Q: The target is a DUF2288 domain-containing protein from Bacteriovoracales: MSKELKDKLKEEIDQASWAMLEDHYKRGAVFLVNKVELEDVGVALATDDTQKVKLWLDNEELVKVDEPHQKEWEKTANEKNFKFLIIQPYVLIQLLN

The starting antibody Fv, numbered sequentially along each chain, is: VH: QVQLVQSGAEVKKPGSSVKVSCEASGVNFKYEAFSWVRQAPGQGLEWMGGISIKLGAANYAQKFQGRVTITADGLTSTVYMELSRLRSEDTAVYFCARLRGYINRPYGALAIWGQGTMVTVSA VL: DIQMTQSPSSLSASVGDRVTITCRASQSVDFMLNWYQQKPGKAPSLLIFSSSLLKSGVPSRFSGSGSGTDFTLTISSLQPEDFATYYCQQYAESPATFGQGTKVEIK

The predicted pose of the binder on its target:
């Protein structure tokens, strides 16, 4: 059930540059996922698991992207530095290591 | 790999119906959504309708309401489009396409397209 | 229905040119705008979704921008393989209408 959804969301993950994300940042939709798996955050959002989302916000595993991030990332705006997953209206991103 | 394979070309008389199939492979059909888009010779793209498998719900452009039915068979991972009361202006290539992303409605970005099915309506 | 109007309807350009195609919605579609490329005799292919997000495998010379009612597709350096017709499509509400298309011809 949730494994099937997780597998679907994993299929939808793609890579992006900051230039591709910038308009979504301006509308306040971009959230950074630190070390938790991107698709696990996706499942929690898609299933309205407010307890997991609150935990990740509280411990900064999930962070709204803000001006310090934008200023750093625009320095390499055309490099594909992120993977992303859309759970409308949000764009979840994670740095590629 | 995800692939959409459509049924073959059809020649139909005015007043009849056509049912085009679109078989999806390489997907978990339960979470998919599909649209049907047609293109008359030398013309642009026209969205006809779509279906969300998860919701079990179809939605149609008003222009086709009452003439088009979009259905799905989960056992065969196949989506169907049936257009009734055909007329010569229905001559077109009919495409099925799979939506990108997880979405709770039968329209969105069309990431994977079938090869198209030519339907010719002539006397 | 939301009407999508593309400009220009056709254009001719040389290899290496910067090409800009615009798409205007009759009412706001927020960011819910896609761009497709179609070559003669082929199915359309998705280039850009959600206004600015490139589909995997699409060359970086393609970019999209805009929100609300006004959107652009830009090809920064036109290549011979970019000869095609380009369509925008909104998905903010049903029916998910397409623009009328822009035919790009290479001189």
């Amino acid at each position: 059930m949730s494994k099937e959804l997780k597998d679907k969301l994993k299929e939808e993950i793609d890579q992006a540059s900051w230039a591709m994300l910038e308009d979504h940042y301006k509308r306040g939709a971009v959230f950074l996922v630190n070390k938790v798996e991107l698709e696990d955050v996706g499942v929690a959002l898609a299933t309205d698991d407010t307890q997991k989302v609150k935990l990740w916000l509280d411990n900064e595993e999930l962070v709204k992207v803000d001006e310090p991030h934008q200023k750093e990332w625009e320095k390499t705006a055309n490099e594909k530095n992120f993977k992303f997953l859309i759970i409308q209206p949000y764009v979840l991103i994670q740095l590629l290591n | 790999q995800v692939q959409l394979v459509q049924s073959g070309a059809e020649v139909k008389k005015p007043g009849s119906s056509v049912k085009v199939s679109c078989e999806a492979s390489g997907v978990n059909f339960k979470y998919e959504a599909f649209s049907w888009v047609r293109q008359a010779p030398g013309q642009g793209l026209e969205w006809m309708g779509g279906i969300s498998i998860k919701l079990g719900a179809a939605n149609y452009a008003q222009k086709f309401q009452g003439r088009v039915t979009i259905t799905a068979d989960g056992l065969t991972s196949t989506v169907y489009m049936e257009l009734s009361r055909l007329r010569s202006e229905d001559t077109a290539v009919y495409f099925c396409a799979r939506l990108r992303g997880y979405i709770n409605r039968p329209y969105g970005a069309l990431a994977i397209w079938g090869q198209g099915t030519m339907v010719t309506v002539s006397a | 229905d939301i009407q999508m109007t593309q400009s220009p309807s056709s254009l001719s350009a040389s290899v290496g040119d910067r090409v800009t195609i615009t798409c205007r919605a009759s009412q706001s579609v927020d960011f819910m705008l896609n761009w497709y490329q179609q070559k003669p005799g082929k199915a359309p292919s998705l280039l850009i979704f959600s206004s600015s997000l490139l589909k995997s495998g699409v060359p970086s010379r393609f970019s999209g921008s805009g929100s609300g009612t006004d959107f652009t597709l830009t090809i920064s350096s036109l290549q011979p393989e970019d000869f095609a017709t380009y369509y925008c499509q909104q998905y903010a509400e049903s029916p998910a209408t397409f623009g009328q298309g822009t035919k790009v011809e290479i001189k």

A: All structures and binding outcomes here are computational predictions, not measurements.

Q: Using H: and L: for the antibody chains and no prefix for the target, what does R to N at position H:100 do?

A: Predicted binding is greatly reduced. In CDR-H3, H:R100 hydrogen-bonds to the backbone of E12, and with asparagine no reliable pose emerges. This acidic stretch probably suits a long, positive side chain. The starting design remains the incumbent.

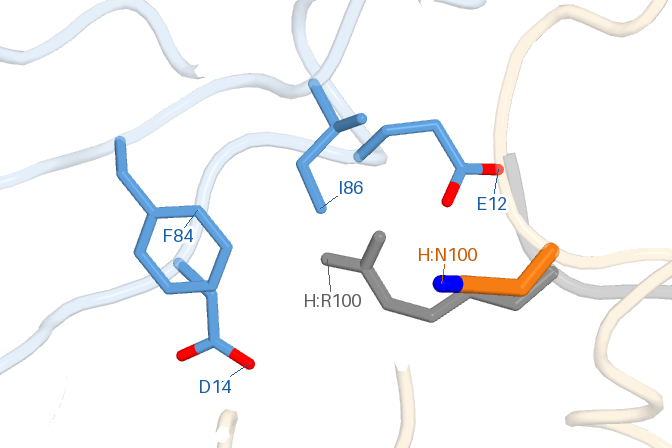
R to N at H:100 near E12 and D14, with the old side chain gray, the new one orange and target residues blue. Dashes in these pictures mark polar contacts in a single prediction; the description keeps to bonds found in a majority of the models.

Q: What about S to T at position L:52 with L to Q at position L:54?

A: The modelled interaction gets stronger. Both CDR-L2 residues keep their contacts with M20, while L:T52 adds a hydrogen bond to H24 and L:Q54 adds one to K80. Elsewhere, H:R100 gains a salt bridge to D14. The added polar contacts plausibly help, though neither substitution can be credited alone. Both carry forward.

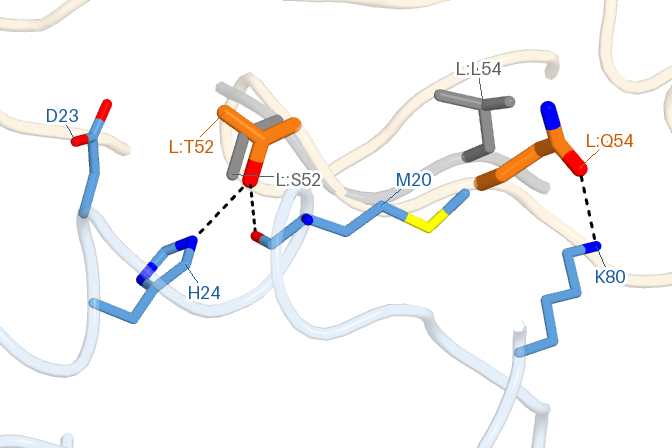
S to T at L:52 and L to Q at L:54, with M20, H24 and K80.

Q: And R to K at position H:100 with Y to F at position H:102?

A: Predicted affinity rises. Lysine keeps the positive charge, the backbone hydrogen bond to E12 and the salt bridges to E12 and D14. Phenylalanine rests against L5 and A46 as tyrosine does, a nonpolar spot with little apparent need for a hydroxyl. The nearly identical contacts leave the gain unexplained. This candidate becomes the incumbent.

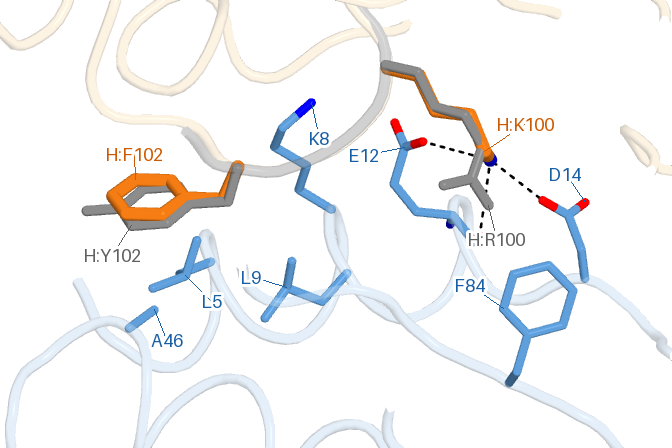
R to K at H:100 and Y to F at H:102, with L5, E12, D14 and A46.

Q: How does E to P at position H:32 fare alongside L to R at position L:53?

A: It is expected to be a much weaker binder, and it has no dependable pose. Proline cannot replace the salt bridge from H:E32 to K8, and arginine brings charge to where leucine nestles among M20, H24, F84 and I86. Either could be responsible, and neither is kept.

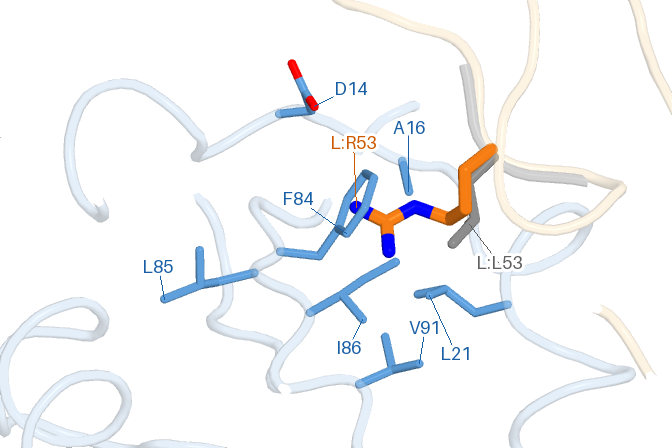
L to R at L:53, laid onto the incumbent's pose, near L21, F84 and I86.

Q: What follows from Y to L at position H:31 with T to D at position L:52?

A: Predicted affinity falls sharply. In CDR-H1, leucine still touches E4 and K8 but loses L5. Aspartate retains the hydrogen bond to H24, gives up the one to the M20 backbone and sits near D23, where like charges may repel. The pair is dropped.

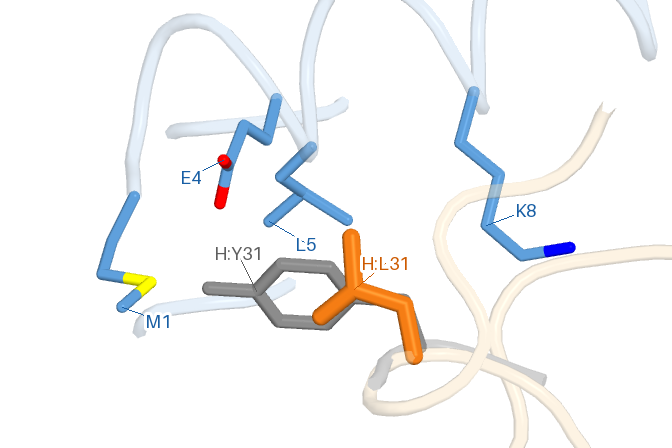
Y to L at H:31, with M1, E4, L5 and K8.

Q: What about F to N at position L:49 with S to D at position L:56?

A: Predicted binding is reduced. The framework residue L:F49 lies against F84 and I86, whereas asparagine only grazes I86. L:D56 gains a hydrogen bond to the Q15 backbone, but replaces serine's hydrogen bonds to D14 with a close approach of negative charges. Lost packing and repulsion may both matter. The incumbent stays.

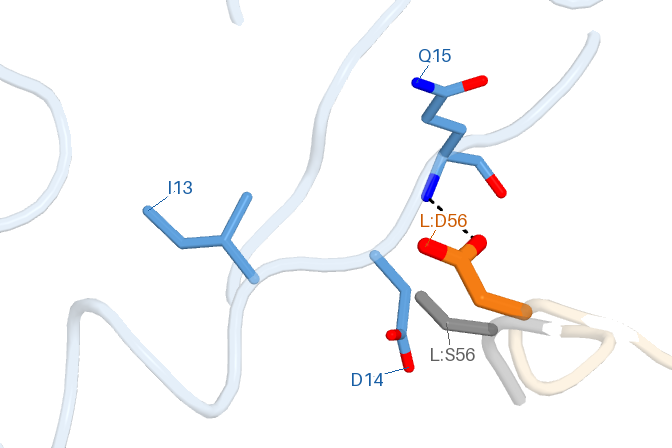
S to D at L:56, with I13, D14 and Q15.

Q: And K to W at position H:100 with T to M at position L:52?

A: The modelled interaction gets far weaker, and its placement is uncertain. Tryptophan cannot form lysine's salt bridges to E12 and D14, and methionine lacks threonine's hydrogen-bonding hydroxyl beside M20 and H24. Their effects cannot be separated, and both are discarded.

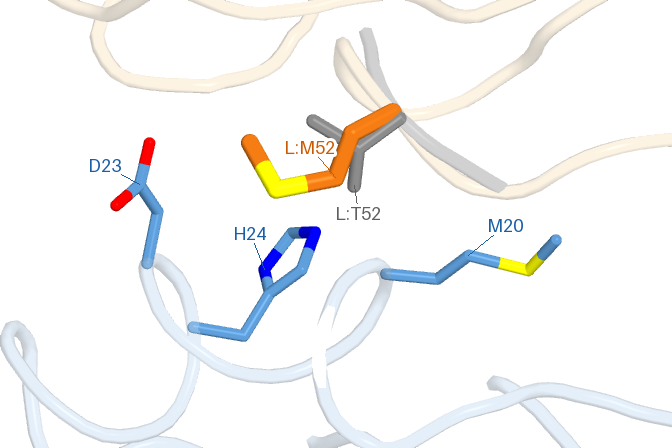
T to M at L:52, with M20, D23 and H24.

Q: What does Y to L at position H:31 do alone?

A: Predicted binding is improved. Leucine contacts M1, E4 and K8, exchanging L5 for M1, and H:G101 gains a backbone hydrogen bond to K8, although H:R98 loses its salt bridge to E12. The smaller side chain may let the loops settle better against this helix. H:L31 is kept, and its success points to L:D52 as the liability in the earlier pairing.

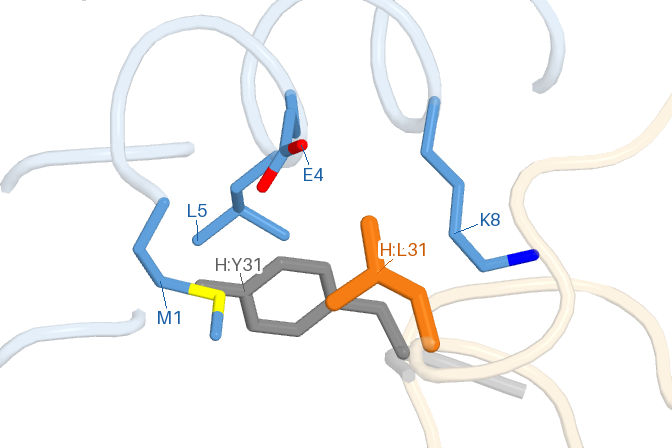
Y to L at H:31, beside M1, E4, L5 and K8.

Q: How about N to T at position H:28 with S to R at position L:56?

A: This candidate is expected to be a stronger binder. Threonine trades a hydrogen bond to E4 for packing against it. L:R56 keeps the backbone hydrogen bond to D14 and reaches the backbones of E11 and I13. A long, positive hydrogen-bond donor seems suited to this acidic segment, though its share of the gain is unknown. Both join the incumbent.

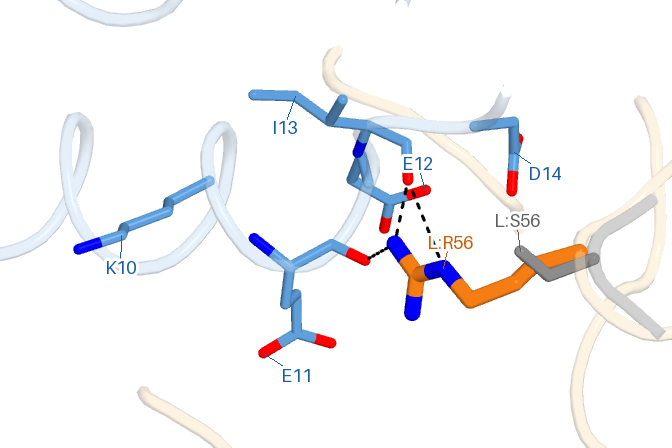
S to R at L:56, with E11, I13 and D14.

Q: What happens with L to W at position H:31 and R to F at position H:98?

A: Predicted affinity drops steeply. Tryptophan touches the same residues as the incumbent's leucine: M1, E4, L5 and K8. Phenylalanine at H:98 makes no lasting contact, so the salt bridge to E11 disappears, and H:F102 also loses contact with K8. The missing bridge is a plausible cause, but tryptophan's bulk may contribute. Neither is retained.

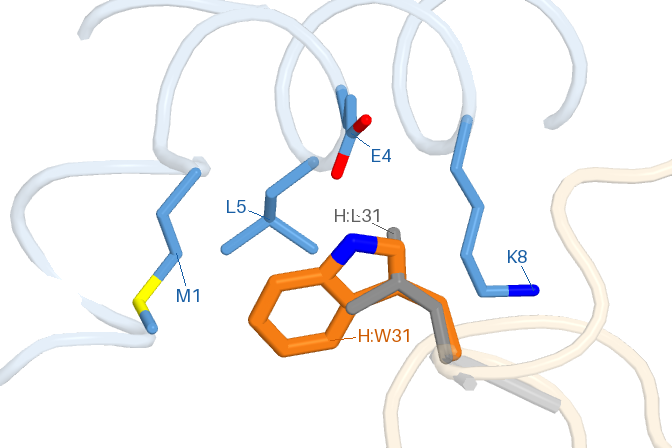
L to W at H:31, with M1, E4, L5 and K8.

Q: And F to Y at position L:31 with L to M at position L:53?

A: Predicted binding is essentially unchanged. The CDR-L1 ring stays against H24 and R27, swapping D23 for Q88. Methionine keeps M20 and F84 but loses H24 and I86, while H:K100 loses its bridge to D14 and L:Q54 its bond to K80. The contacts do not explain why these losses cost so little, though both substitutions roughly preserve size and character. The incumbent stands.

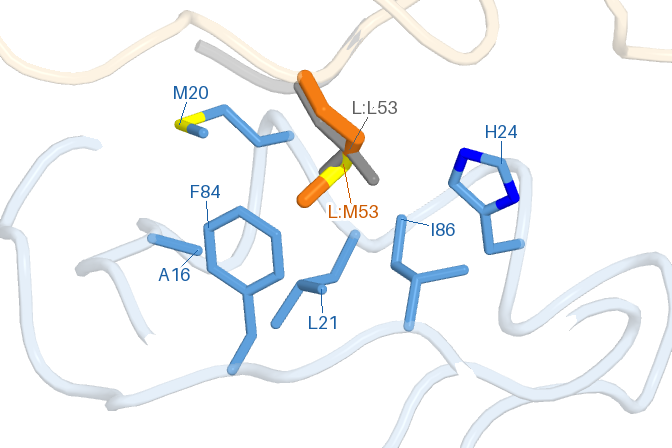
L to M at L:53, with M20, H24, F84 and I86.

Q: What does L to A at position L:53 do?

A: The modelled interaction gets much weaker. Alanine reaches only F84, giving up M20, H24 and I86, and the heavy chain loses some contact with E12 and K8. A methyl group seems too small to fill this largely hydrophobic site, so leucine stays.

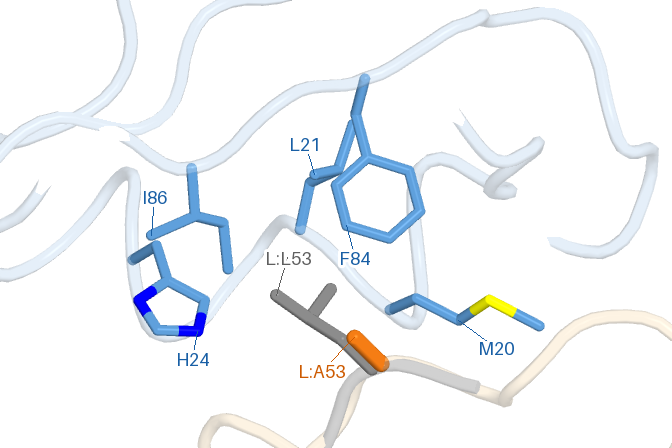
L to A at L:53, with M20, H24, F84 and I86.

Q: And L to S at position L:53?

A: Predicted binding is greatly reduced, with no trustworthy pose. Serine is both small and polar, so it presumably cannot replace leucine's packing among M20, F84 and I86. It is not kept.

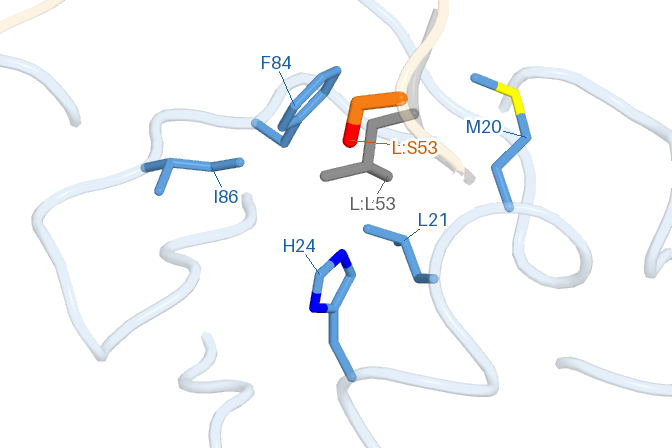
L to S at L:53, with M20, H24, F84 and I86.

Q: What about K to N at position H:100 with F to W at position L:49?

A: A far weaker binder is expected. Asparagine holds no steady contact, forfeiting lysine's bonds to E12 and D14, and neighboring H:G101 and H:F102 lose K8. Tryptophan keeps I86 but loses F84. The earlier result for asparagine alone suggests it could account for much of the decline. Both are dropped.

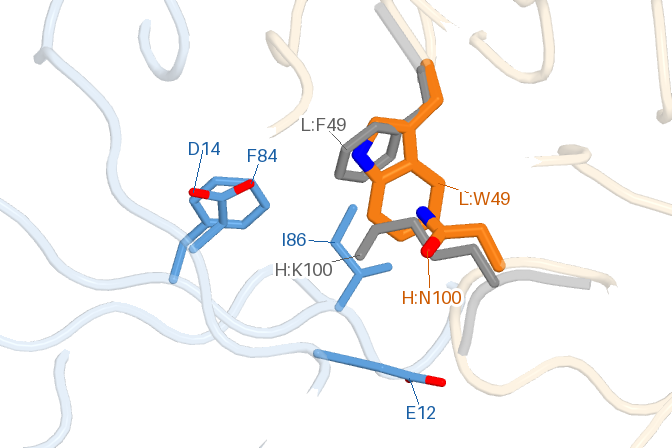
K to N at H:100 and F to W at L:49, with E12, D14, F84 and I86.

Q: How does R to H at position L:56 fare with Y to W at position L:91?

A: Predicted affinity falls. Histidine keeps the backbone hydrogen bond to D14 but no longer bonds to E11 and I13, and H:K100 loses its bridge to D14. In CDR-L3, tryptophan packs against Q88, which tyrosine only brushes, but this apparently does not compensate. The incumbent is unchanged.

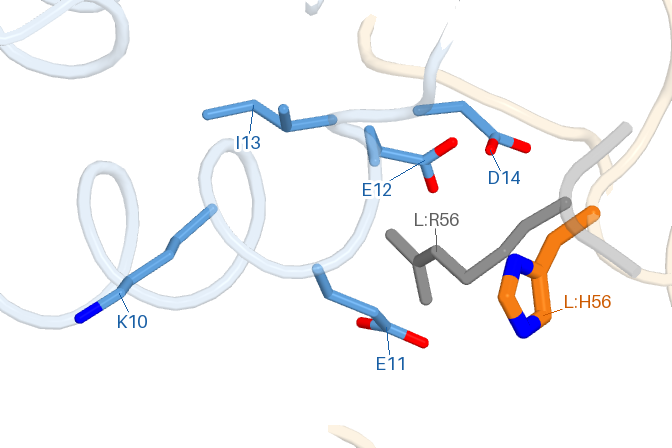
R to H at L:56, with E11, I13 and D14.

Q: Which design is best overall?

A: The incumbent, which carries H:T28, H:L31, H:K100, H:F102, L:T52, L:Q54 and L:R56. Its modelled interface is confident, and its predicted binding is far stronger than that of the starting design.

Its sequence is: VH: QVQLVQSGAEVKKPGSSVKVSCEASGVTFKLEAFSWVRQAPGQGLEWMGGISIKLGAANYAQKFQGRVTITADGLTSTVYMELSRLRSEDTAVYFCARLKGFINRPYGALAIWGQGTMVTVSA VL: DIQMTQSPSSLSASVGDRVTITCRASQSVDFMLNWYQQKPGKAPSLLIFSSTLQKRGVPSRFSGSGSGTDFTLTISSLQPEDFATYYCQQYAESPATFGQGTKVEIK

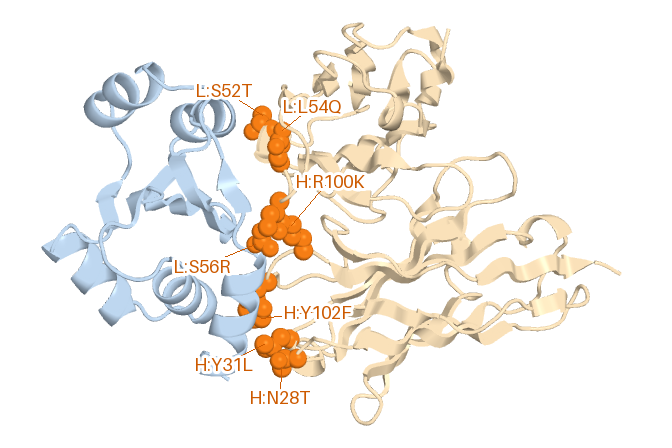
The final complex, with the target pale blue, the binder pale orange and side chains differing from the start as orange spheres.

Q: What does this target want from a binder?

A: The predictions favor long, positive side chains at H:98, H:100 and L:56, facing the acidic stretch from E11 to D14. They also favor hydrophobic packing on F84 and I86, from phenylalanine at L:49 and leucine, or perhaps methionine, at L:53.

Along the first helix, the best design places H:L31 and H:F102 against nonpolar surfaces and pairs H:K30 with E4 and H:E32 with K8. Around M20 and H24, it uses an aromatic ring at L:31 and neutral hydrogen bonders at L:52 and L:54, the latter reaching K80.

The clearest things to avoid are losing the charge at H:100 and shrinking L:53. Acidic residues at L:52 or L:56, near the target's aspartates, also look unfavorable, though that evidence comes from paired substitutions.